The target is an HMA domain-containing protein from Treponema, possibly just one domain of it: MEQKIYVAGMTGSEDEQKTAAAVSAVAGVKRCVVNFEKAQVFVDYDENTADIEKTIRDAISSCGFDVLG

The starting design is an antibody Fv, with a heavy and a light variable domain: VH: QVQLQQSGAELAKPGASVNLSCKASGYTFTDYAMHWVKQRPGQGLEWIGYIIPREDFISYNQQFKDKATLTADKSSSTAYMQLSRLTYEDSSVYYCARFNFDNYEKEEYENVWGTGTTVTVSS VL: DVLMTQIPLSLPVSLGDQASISCRSSQNLSEDGGYTYLEWYLQKPGQSPKLLIYKVSNRASGVPDRFSGSGSGTDFTLKISRVEAEDLGVYYCFQDFGDEDTFGSGTKLEIK

Predicted complex (target, then binder):
Amino acid sequence: MEQKIYVAGMTGSEDEQKTAAAVSAVAGVKRCVVNFEKAQVFVDYDENTADIEKTIRDAISSCGFDVLG
Amino acid sequence: QVQLQQSGAELAKPGASVNLSCKASGYTFTDYAMHWVKQRPGQGLEWIGYIIPREDFISYNQQFKDKATLTADKSSSTAYMQLSRLTYEDSSVYYCARFNFDNYEKEEYENVWGTGTTVTVSS
Amino acid sequence: DVLMTQIPLSLPVSLGDQASISCRSSQNLSEDGGYTYLEWYLQKPGQSPKLLIYKVSNRASGVPDRFSGSGSGTDFTLKISRVEAEDLGVYYCFQDFGDEDTFGSGTKLEIK
């Protein structure tokens, strides 16, 4: 399952790396690409993992960034 | 119902500037990106950029970085695009569009475009 | 950044024909951190573009099942199993792989 999430507040590669690490640590996430220049987080995940979409969004928010949508 | 209402046609001279507006309704304006797209007569679609109004975050197509300026007014839920130093090649229809987000609480994939604003540059 | 090339530029058909439209990206983003967020749009004369397909192969709401999308890597295809009059217009692919979003060059589906 692929999802594109808009994320405001990231300002450089350090913020990208922090966000990518947090999202990649979520159980069921297969792949994550973060692009601060587009304010985007791309994630490929196993949709059969319970509440994974909420857990991904919470992981991004816990980094201090604003998840849109 | 999500709606994007674009401002009326513009007639301008070479070298001038114009401001185009896109008023959003039916959703939380500050929670989505607003895209702008150019289409010259009889030509294809060219992506200009987008703005995320909550943070005033802007992403531009490099070819438009010195041509277009994107802004947003949160209080009126209106996105703006200023086109500067107009040339005949800027004569086009300009669309605003709210592209869909993958919302974990919604199952509908929704994409909304404005009806376009025609800009005509002539001497 | 990423260039999207569509083939053909013009596709003359008879009603009821099968149609196939290709979109090729200049960059393979399926490997080494890429992703395949590719869409197809139809623009009828005098109208705004309308979404047909998202995430390569998913039909948008209200899109007939005669439309199907497929592909991966650099090569993507839109197929129409039986062309109807309301299907005529210009088709665009759209990608969000690189630092900038891009539309394909467009394919005009028209009557022979």
């Amino acid at each position: 399952m692929e999802q594109k999430i808009y994320v405001a507040g990231m300002t450089g590669s350090e913020d990208e790396q922090k966000t990518a690490a947090a999202v990649s640590a979520v159980a069921g996430v297969k792949r994550c690409v973060v692009n601060f220049e587009k304010a985007q987080v791309f994630v490929d995940y196993d949709e059969n993992t319970a509440d994974i979409e909420k857990t991904i969004r919470d992981a991004i928010s816990s980094c201090g960034f604003d998840v849109l949508g | 119902q999500v709606q994007l209402q674009q401002s009326g046609a513009e007639l301008a001279k070479p070298g001038a500037s114009v401001n185009l507006s896109c008023k959003a309704s039916g959703y939380t304006f500050t929670d989505y990106a607003m895209h702008w797209v150019k289409q010259r007569p009889g030509q294809g679609l060219e992506w200009i950029g987008y703005i995320i109004p909550r943070e005033d975050f802007i992403s531009y197509n490099q070819q438009f970085k010195d041509k277009a300026t994107l802004t947003a007014d949160k209080s009126s839920s209106t996105a703006y695009m200023q086109l500067s130093r107009l040339t005949y090649e800027d004569s086009s229809v300009y669309y605003c569009a709210r592209f869909n987000f993958d919302n974990y609480e919604k199952e509908e994939y929704e994409n909304v475009w404005g009806t376009g604003t025609t800009v005509t540059v002539s001497s | 950044d990423v260039l999207m090339t569509q083939i053909p530029l013009s596709l003359p058909v008879s009603l009821g024909d099968q149609a196939s439209i290709s979109c090729r990206s200049s960059q393979n983003l399926s490997e080494d951190g890429g992703y395949t967020y590719l869409e197809w749009y139809l623009q009828k004369p005098g109208q705004s573009p309308k979404l047909l397909i998202y995430k390569v192969s998913n039909r948008a709401s209200g899109v007939p099942d005669r439309f199907s999308g497929s592909g991966s890597g650099t090569d993507f295809t839109l197929k129409i199993s039986r062309v109807e009059a309301e299907d005529l217009g210009v088709y665009y692919c759209f990608q969000d792989f690189g630092d900038e979003d891009t539309f394909g060059s467009g394919t005009k589906l028209e009557i022979k």

All structures and changes in binding here are predictions, not measurements. Numbering runs sequentially along each chain. Binder residues are marked heavy or light, and unmarked residues belong to the target.

The design sits across the target's strands and neighbouring loops. Heavy A33, heavy Y50, heavy I52 and heavy F101 gather around Y6, while heavy Y104 reaches the helical residues E53 and R57. Light Y35 lies against V33 and F42, and light Y37 against Q3 and K4. Salt bridges join light-chain aspartates to K4 and K38, and heavy R54 to D66.

What is the verdict on heavy E55N with light Y35F?

Beneficial, by prediction, and this becomes the working design. Without its hydroxyl, light F35 gives up a hydrogen bond to Q40 but adds contact with E2, R31, V43 and D44. Heavy N55 removes a negative charge near D66. Better seating of the ring, less repulsion or both could account for the gain.

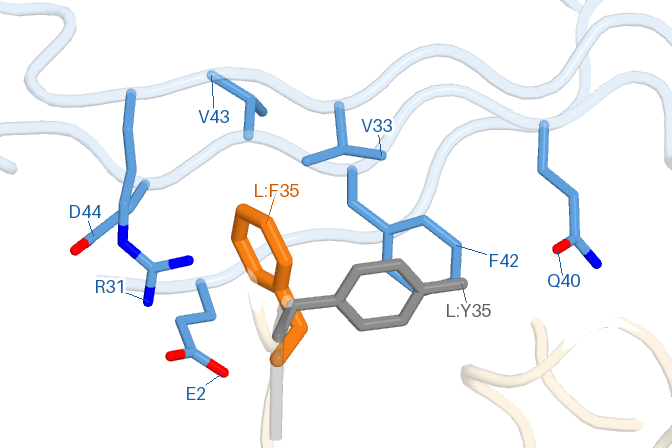
Light Y35F among target E2, R31, V33, Q40 and F42, with the old side chain gray, the new one orange and target residues blue. The close-ups each come from a single predicted structure, whose polar contacts are dashed; the discussion ignores those that don't recur across predictions.

Suppose heavy I52N, light F35N and light F97V were present. Would this be a poorer binder?

Yes, a far poorer one in the prediction, so the working design stands. The variant cannot be placed reliably, leaving its contacts unknown. Heavy I52 had touched L68, and both light-chain rings had touched F42, so lost hydrophobic surface is a plausible cause.

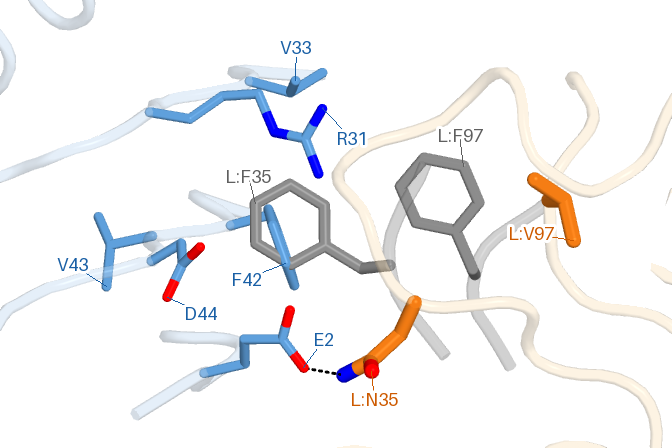
Light F35N and light F97V, with target R31, V33 and F42.

Is the variant with heavy A33P, heavy D102E and light D99S a gain or a loss for binding?

A predicted gain, and all three are kept. Heavy P33 meets Y6 as alanine did, and may stiffen its loop. Heavy E102 stays against Q3 but loses the hydrogen bond to the K4 backbone. Light S99 is peripheral, like the aspartate before it, and light K55 now rests against E2. These small shifts do not reveal which substitution helps.

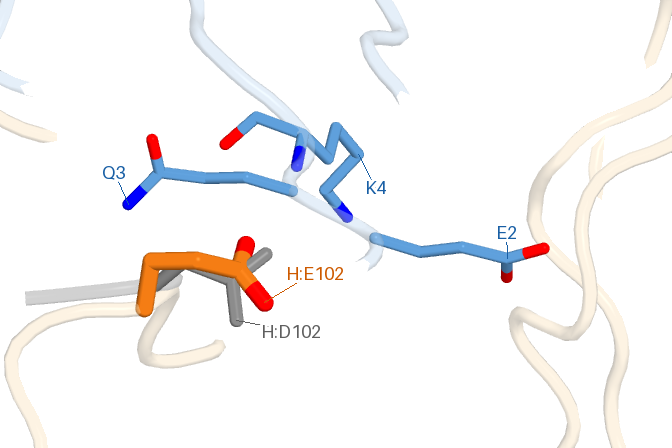
Heavy D102E beside target E2, Q3 and K4.

Does the variant with heavy Y50E, light F35K and light Y37Q hold the target more tightly?

Seemingly not; its modelled grip loosens greatly, and it is dropped. No trustworthy arrangement of the complex emerges. The replaced rings had covered Y6, the patch around F42 and the strand at Q3 and K4, surfaces that flexible polar side chains probably cover poorly.

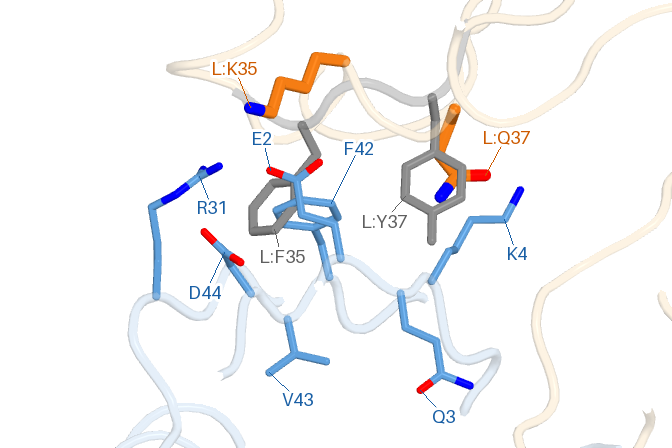
Light F35K and light Y37Q, with target Q3, K4, R31 and F42.

What is the verdict on heavy D31W, heavy E102D and light G33D?

Strongly detrimental, as computed, and none is kept. Heavy W31 gains contact with L68, but the shorter heavy D102 only grazes Q3, and light K55 eases away from E2. Light D33 remains at the fringe of R31 and V33. Losing the glycine's flexibility may matter, though the contacts hardly explain so large a drop.

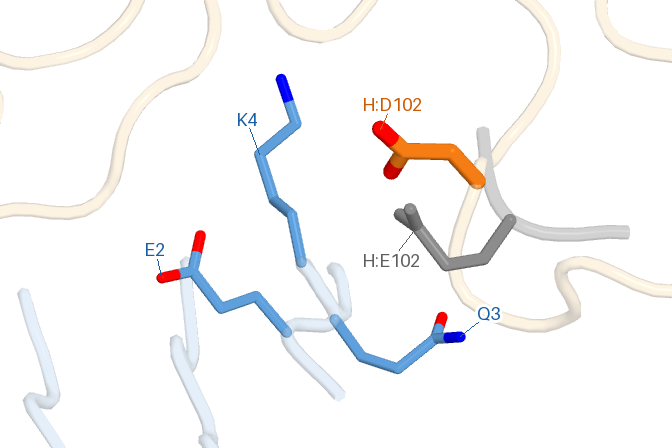
Heavy E102D beside target E2, Q3 and K4.

Suppose heavy E105Y were present. Would binding suffer?

No, it is predicted to improve, and the tyrosine joins the working design. Neither side chain touches the target steadily, so the contacts offer no explanation. Removing a charge from the acidic heavy CDR3 loop might help against a target that is itself acidic overall.

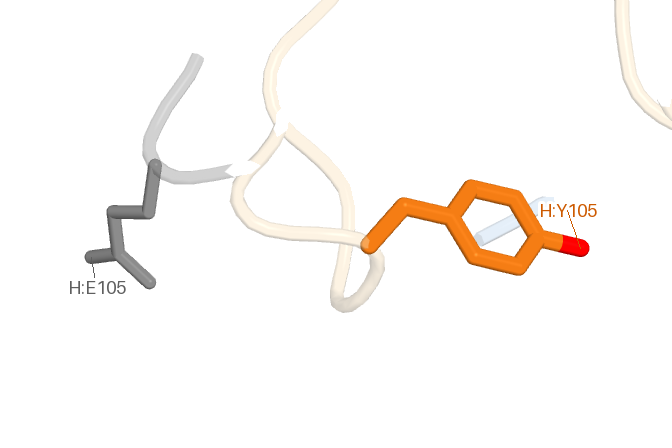
Heavy E105Y, with the old binder laid onto the new pose and no target residue near enough to draw.

Would you call light Y37F a gain or a loss?

Seemingly neither; the prediction is a wash, and tyrosine stays in the working design. Phenylalanine forfeits hydrogen bonds to the backbone of E2 and K4, yet lies against E2, Q3, K4 and F42. The hydroxyl therefore looks dispensable.

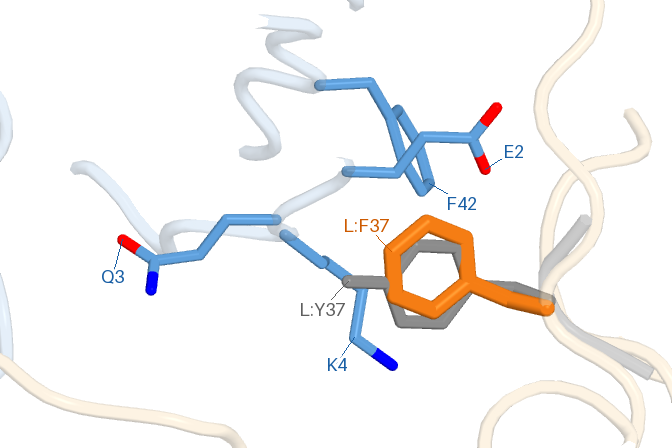
Light Y37F against target E2, Q3, K4 and F42.

Does the light Y37I variant hold on more tightly?

No, its predicted hold is much weaker, and it is set aside. Isoleucine retains F42 but loses the strand from E2 to K4. Light T36 also loses its backbone hydrogen bond to E2, and light F97 its contact with F42. Hydrophobicity alone seems insufficient here: a ring spans a gap that a short, branched side chain cannot.

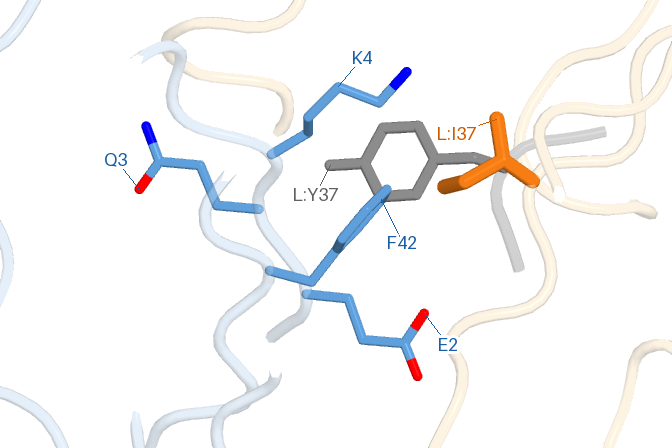
Light Y37I with target E2, Q3, K4 and F42.

What is the verdict on heavy T30I, heavy I52F and light S30Q?

Detrimental in the prediction, so nothing changes. Heavy F52 reaches Y6 as well as L68, but heavy F101 loses L68 and heavy R54 sits less closely against D66. The larger ring may crowd its neighbours. The other two substitutions give up faint contacts with L68 and R31 and could share the blame.

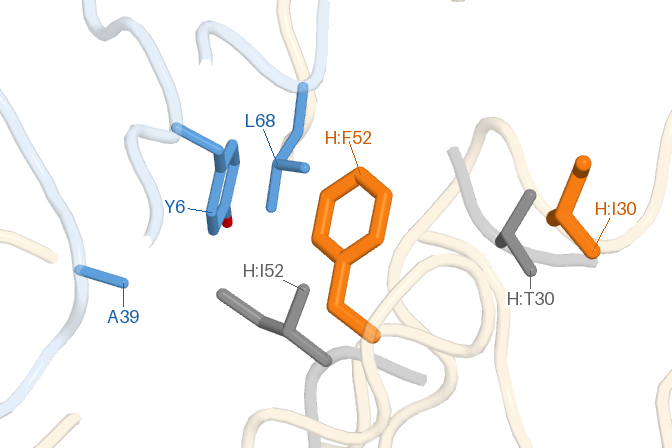
Heavy I52F and heavy T30I, with target Y6, A39 and L68.

Suppose light G33T were present. Would the design bind less well?

Yes, that is the prediction, and glycine stays. Where glycine only brushed the target, threonine touches V33 and makes a backbone hydrogen bond to R31. However, light T36 and light Y37 lose hydrogen bonds to E2, and light F97 leaves F42. A side chain here may distort the loop at a cost greater than the local gain.

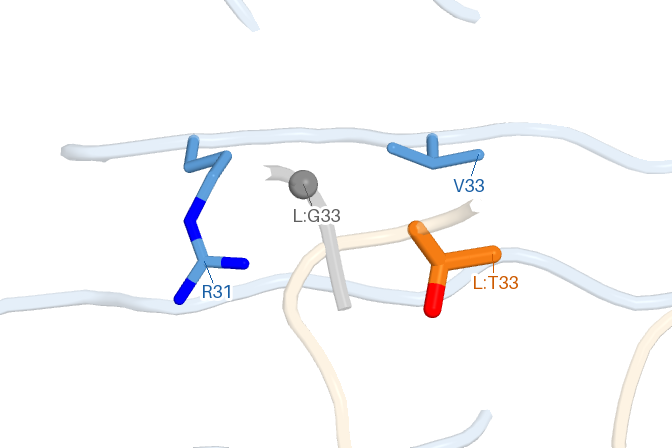
Light G33T beside target R31 and V33.

Is heavy Y50R with light F97L a gain or a loss, in your view?

A computed loss, and neither is adopted. Heavy R50 keeps Y6 and the hydrogen bond to the K38 backbone, but no longer lies along that lysine, whose charge may repel it. Light L97 keeps F42 and loses V33. Either change could be responsible.

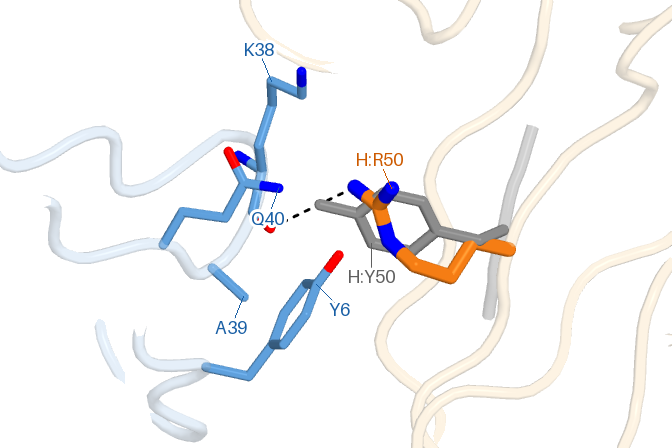
Heavy Y50R with target Y6, K38, A39 and Q40.

Does the light F97Y variant grip more tightly?

Seemingly not; its modelled grip loosens, so phenylalanine remains. Tyrosine still meets F42 but loses V33, and light T36 loses its backbone hydrogen bond to E2. The added hydroxyl probably suits this nonpolar patch poorly.

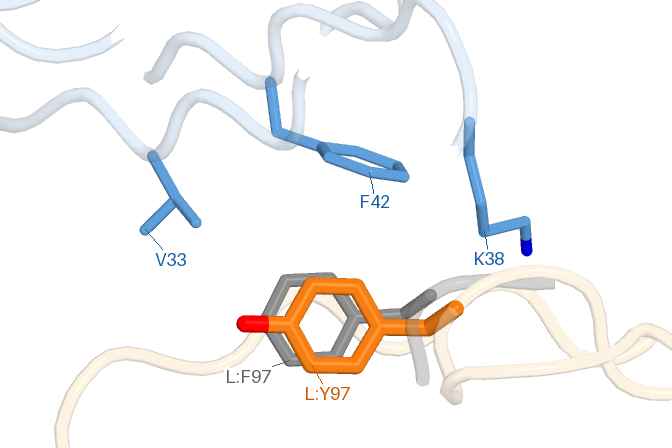
Light F97Y with target V33, K38 and F42.

What is the verdict on heavy Y32T with heavy N55D?

Neutral, by prediction, and the working design is unchanged. Heavy T32 loses a faint touch on L68, and heavy D55 only skims A8 and G9. Contacts with Y6, D66 and L68 thin out elsewhere while heavy K106 gains E53, which may compensate. An acid at heavy position 55 is apparently tolerable in this setting.

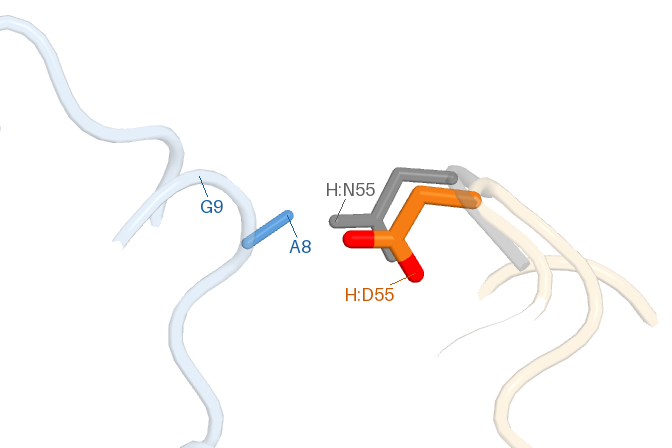
Heavy N55D beside target A8 and G9.

Suppose heavy P33A and light F97L were present. Would this make a poorer binder?

Yes, it is expected to be much poorer, and both are discarded. Light L97 again loses V33. Heavy A33 still touches Y6, but heavy F101 loses Y6 and L68, and heavy N103 loses G69. Proline may help seat the neighbouring heavy CDR3, although this pair does not isolate its effect.

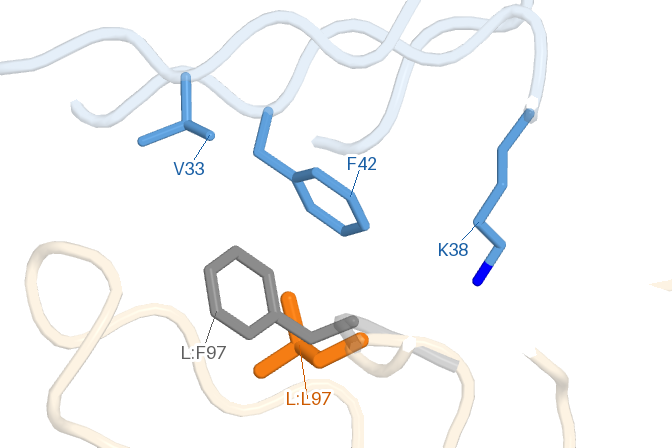
Light F97L with target V33, K38 and F42.

Would heavy E102D, light F35Y and light S99D together be a gain or a loss?

A large predicted loss, so these starting residues are not restored. Light Y35 retreats to V33 and F42, and light F97 loses F42. Light D99 regains a hydrogen bond to the target's N35 but puts a negative charge near E37. Heavy D102 still meets Q3. Reduced ring contact and charge repulsion are both likely contributors.

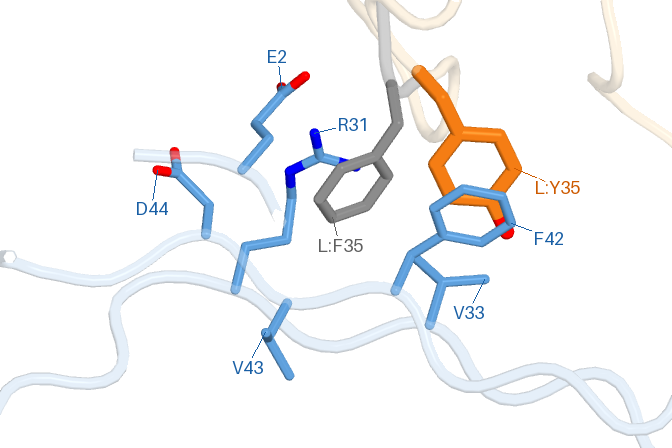
Light F35Y among target E2, R31, V33, F42, V43 and D44.

Does the heavy E107K variant hold the target more firmly?

Seemingly yes, as modelled, and it becomes the working design. The glutamate had no lasting contact, whereas lysine forms a salt bridge with E53, a natural match for this acidic spot on the helix. Heavy E102 and heavy N103 also gain hydrogen bonds to K4 and Q3, respectively, suggesting that the loop settles differently.

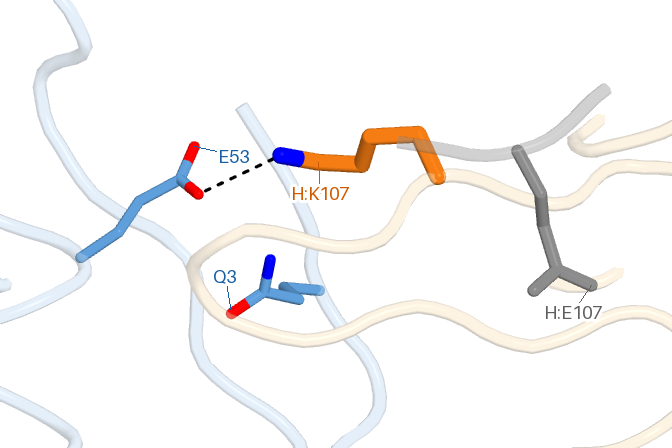
Heavy E107K with target Q3 and E53, the old binder laid onto the new pose.

What is the verdict on heavy N103S, light T36D and light Y37F?

Beneficial, as computed, and all three are kept. Heavy S103 trades hydrogen bonds with Q3 and L68 for contact with G69. Light D36 lets go of E2, and light F37 keeps its ring contacts without the hydroxyl's bonds. Meanwhile heavy Y105 replaces heavy Y104 against R57, and backbone hydrogen bonds form from light G33 to R31 and light D96 to K38. Since light Y37F alone was neutral earlier, the gain probably involves the other substitutions or the combination.

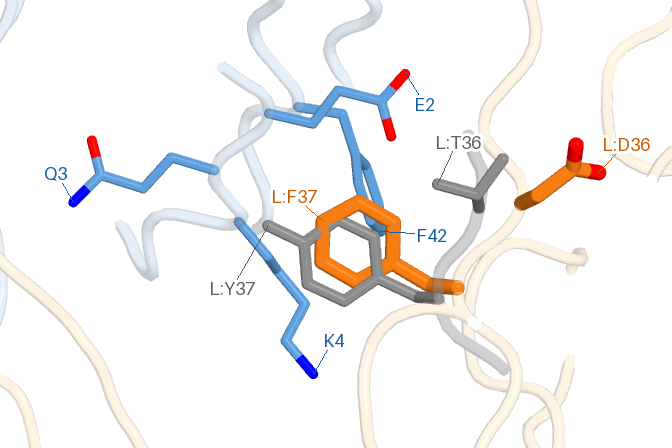
Light Y37F and light T36D, with target E2, Q3, K4 and F42.

This variant is the best overall, and is predicted to bind far better than the starting design: VH: QVQLQQSGAELAKPGASVNLSCKASGYTFTDYPMHWVKQRPGQGLEWIGYIIPRNDFISYNQQFKDKATLTADKSSSTAYMQLSRLTYEDSSVYYCARFNFESYYKKEYENVWGTGTTVTVSS VL: DVLMTQIPLSLPVSLGDQASISCRSSQNLSEDGGFDFLEWYLQKPGQSPKLLIYKVSNRASGVPDRFSGSGSGTDFTLKISRVEAEDLGVYYCFQDFGSEDTFGSGTKLEIK

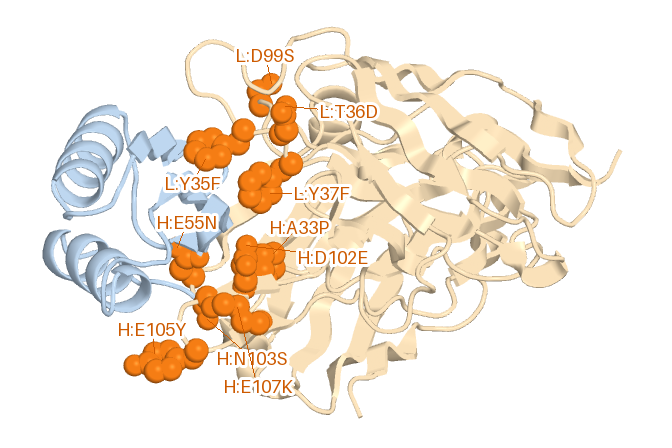
The whole final complex, with the target pale blue, the binder pale orange and side chains that differ from the start as orange spheres.

What does this target want from a binder?

The predictions favor aromatic rings over its strands. Phenylalanines at light positions 35 and 97 cover V33 and F42, while phenylalanine or tyrosine at light position 37 spans from F42 to the strand at K4. Around Y6 and L68, they favor heavy P33, heavy Y50, heavy I52 and heavy F101, although the first three changed only alongside other substitutions and the last was never varied. Heavy E102, beside Q3, likewise has support only from combinations.

Around this core, they favor complementary charges: heavy K107 facing E53, with the original salt bridges retained from heavy R54 to D66, light D96 to K4 and light D101 to K38. Replacing idle glutamates in heavy CDR3 also helps predicted binding.

They argue against swapping the central rings for smaller or charged side chains, adding a hydroxyl at light position 97 and probably 35, or replacing light G33. An extra hydrogen bond is no guarantee of a gain, especially when neighbouring contacts are lost to make it.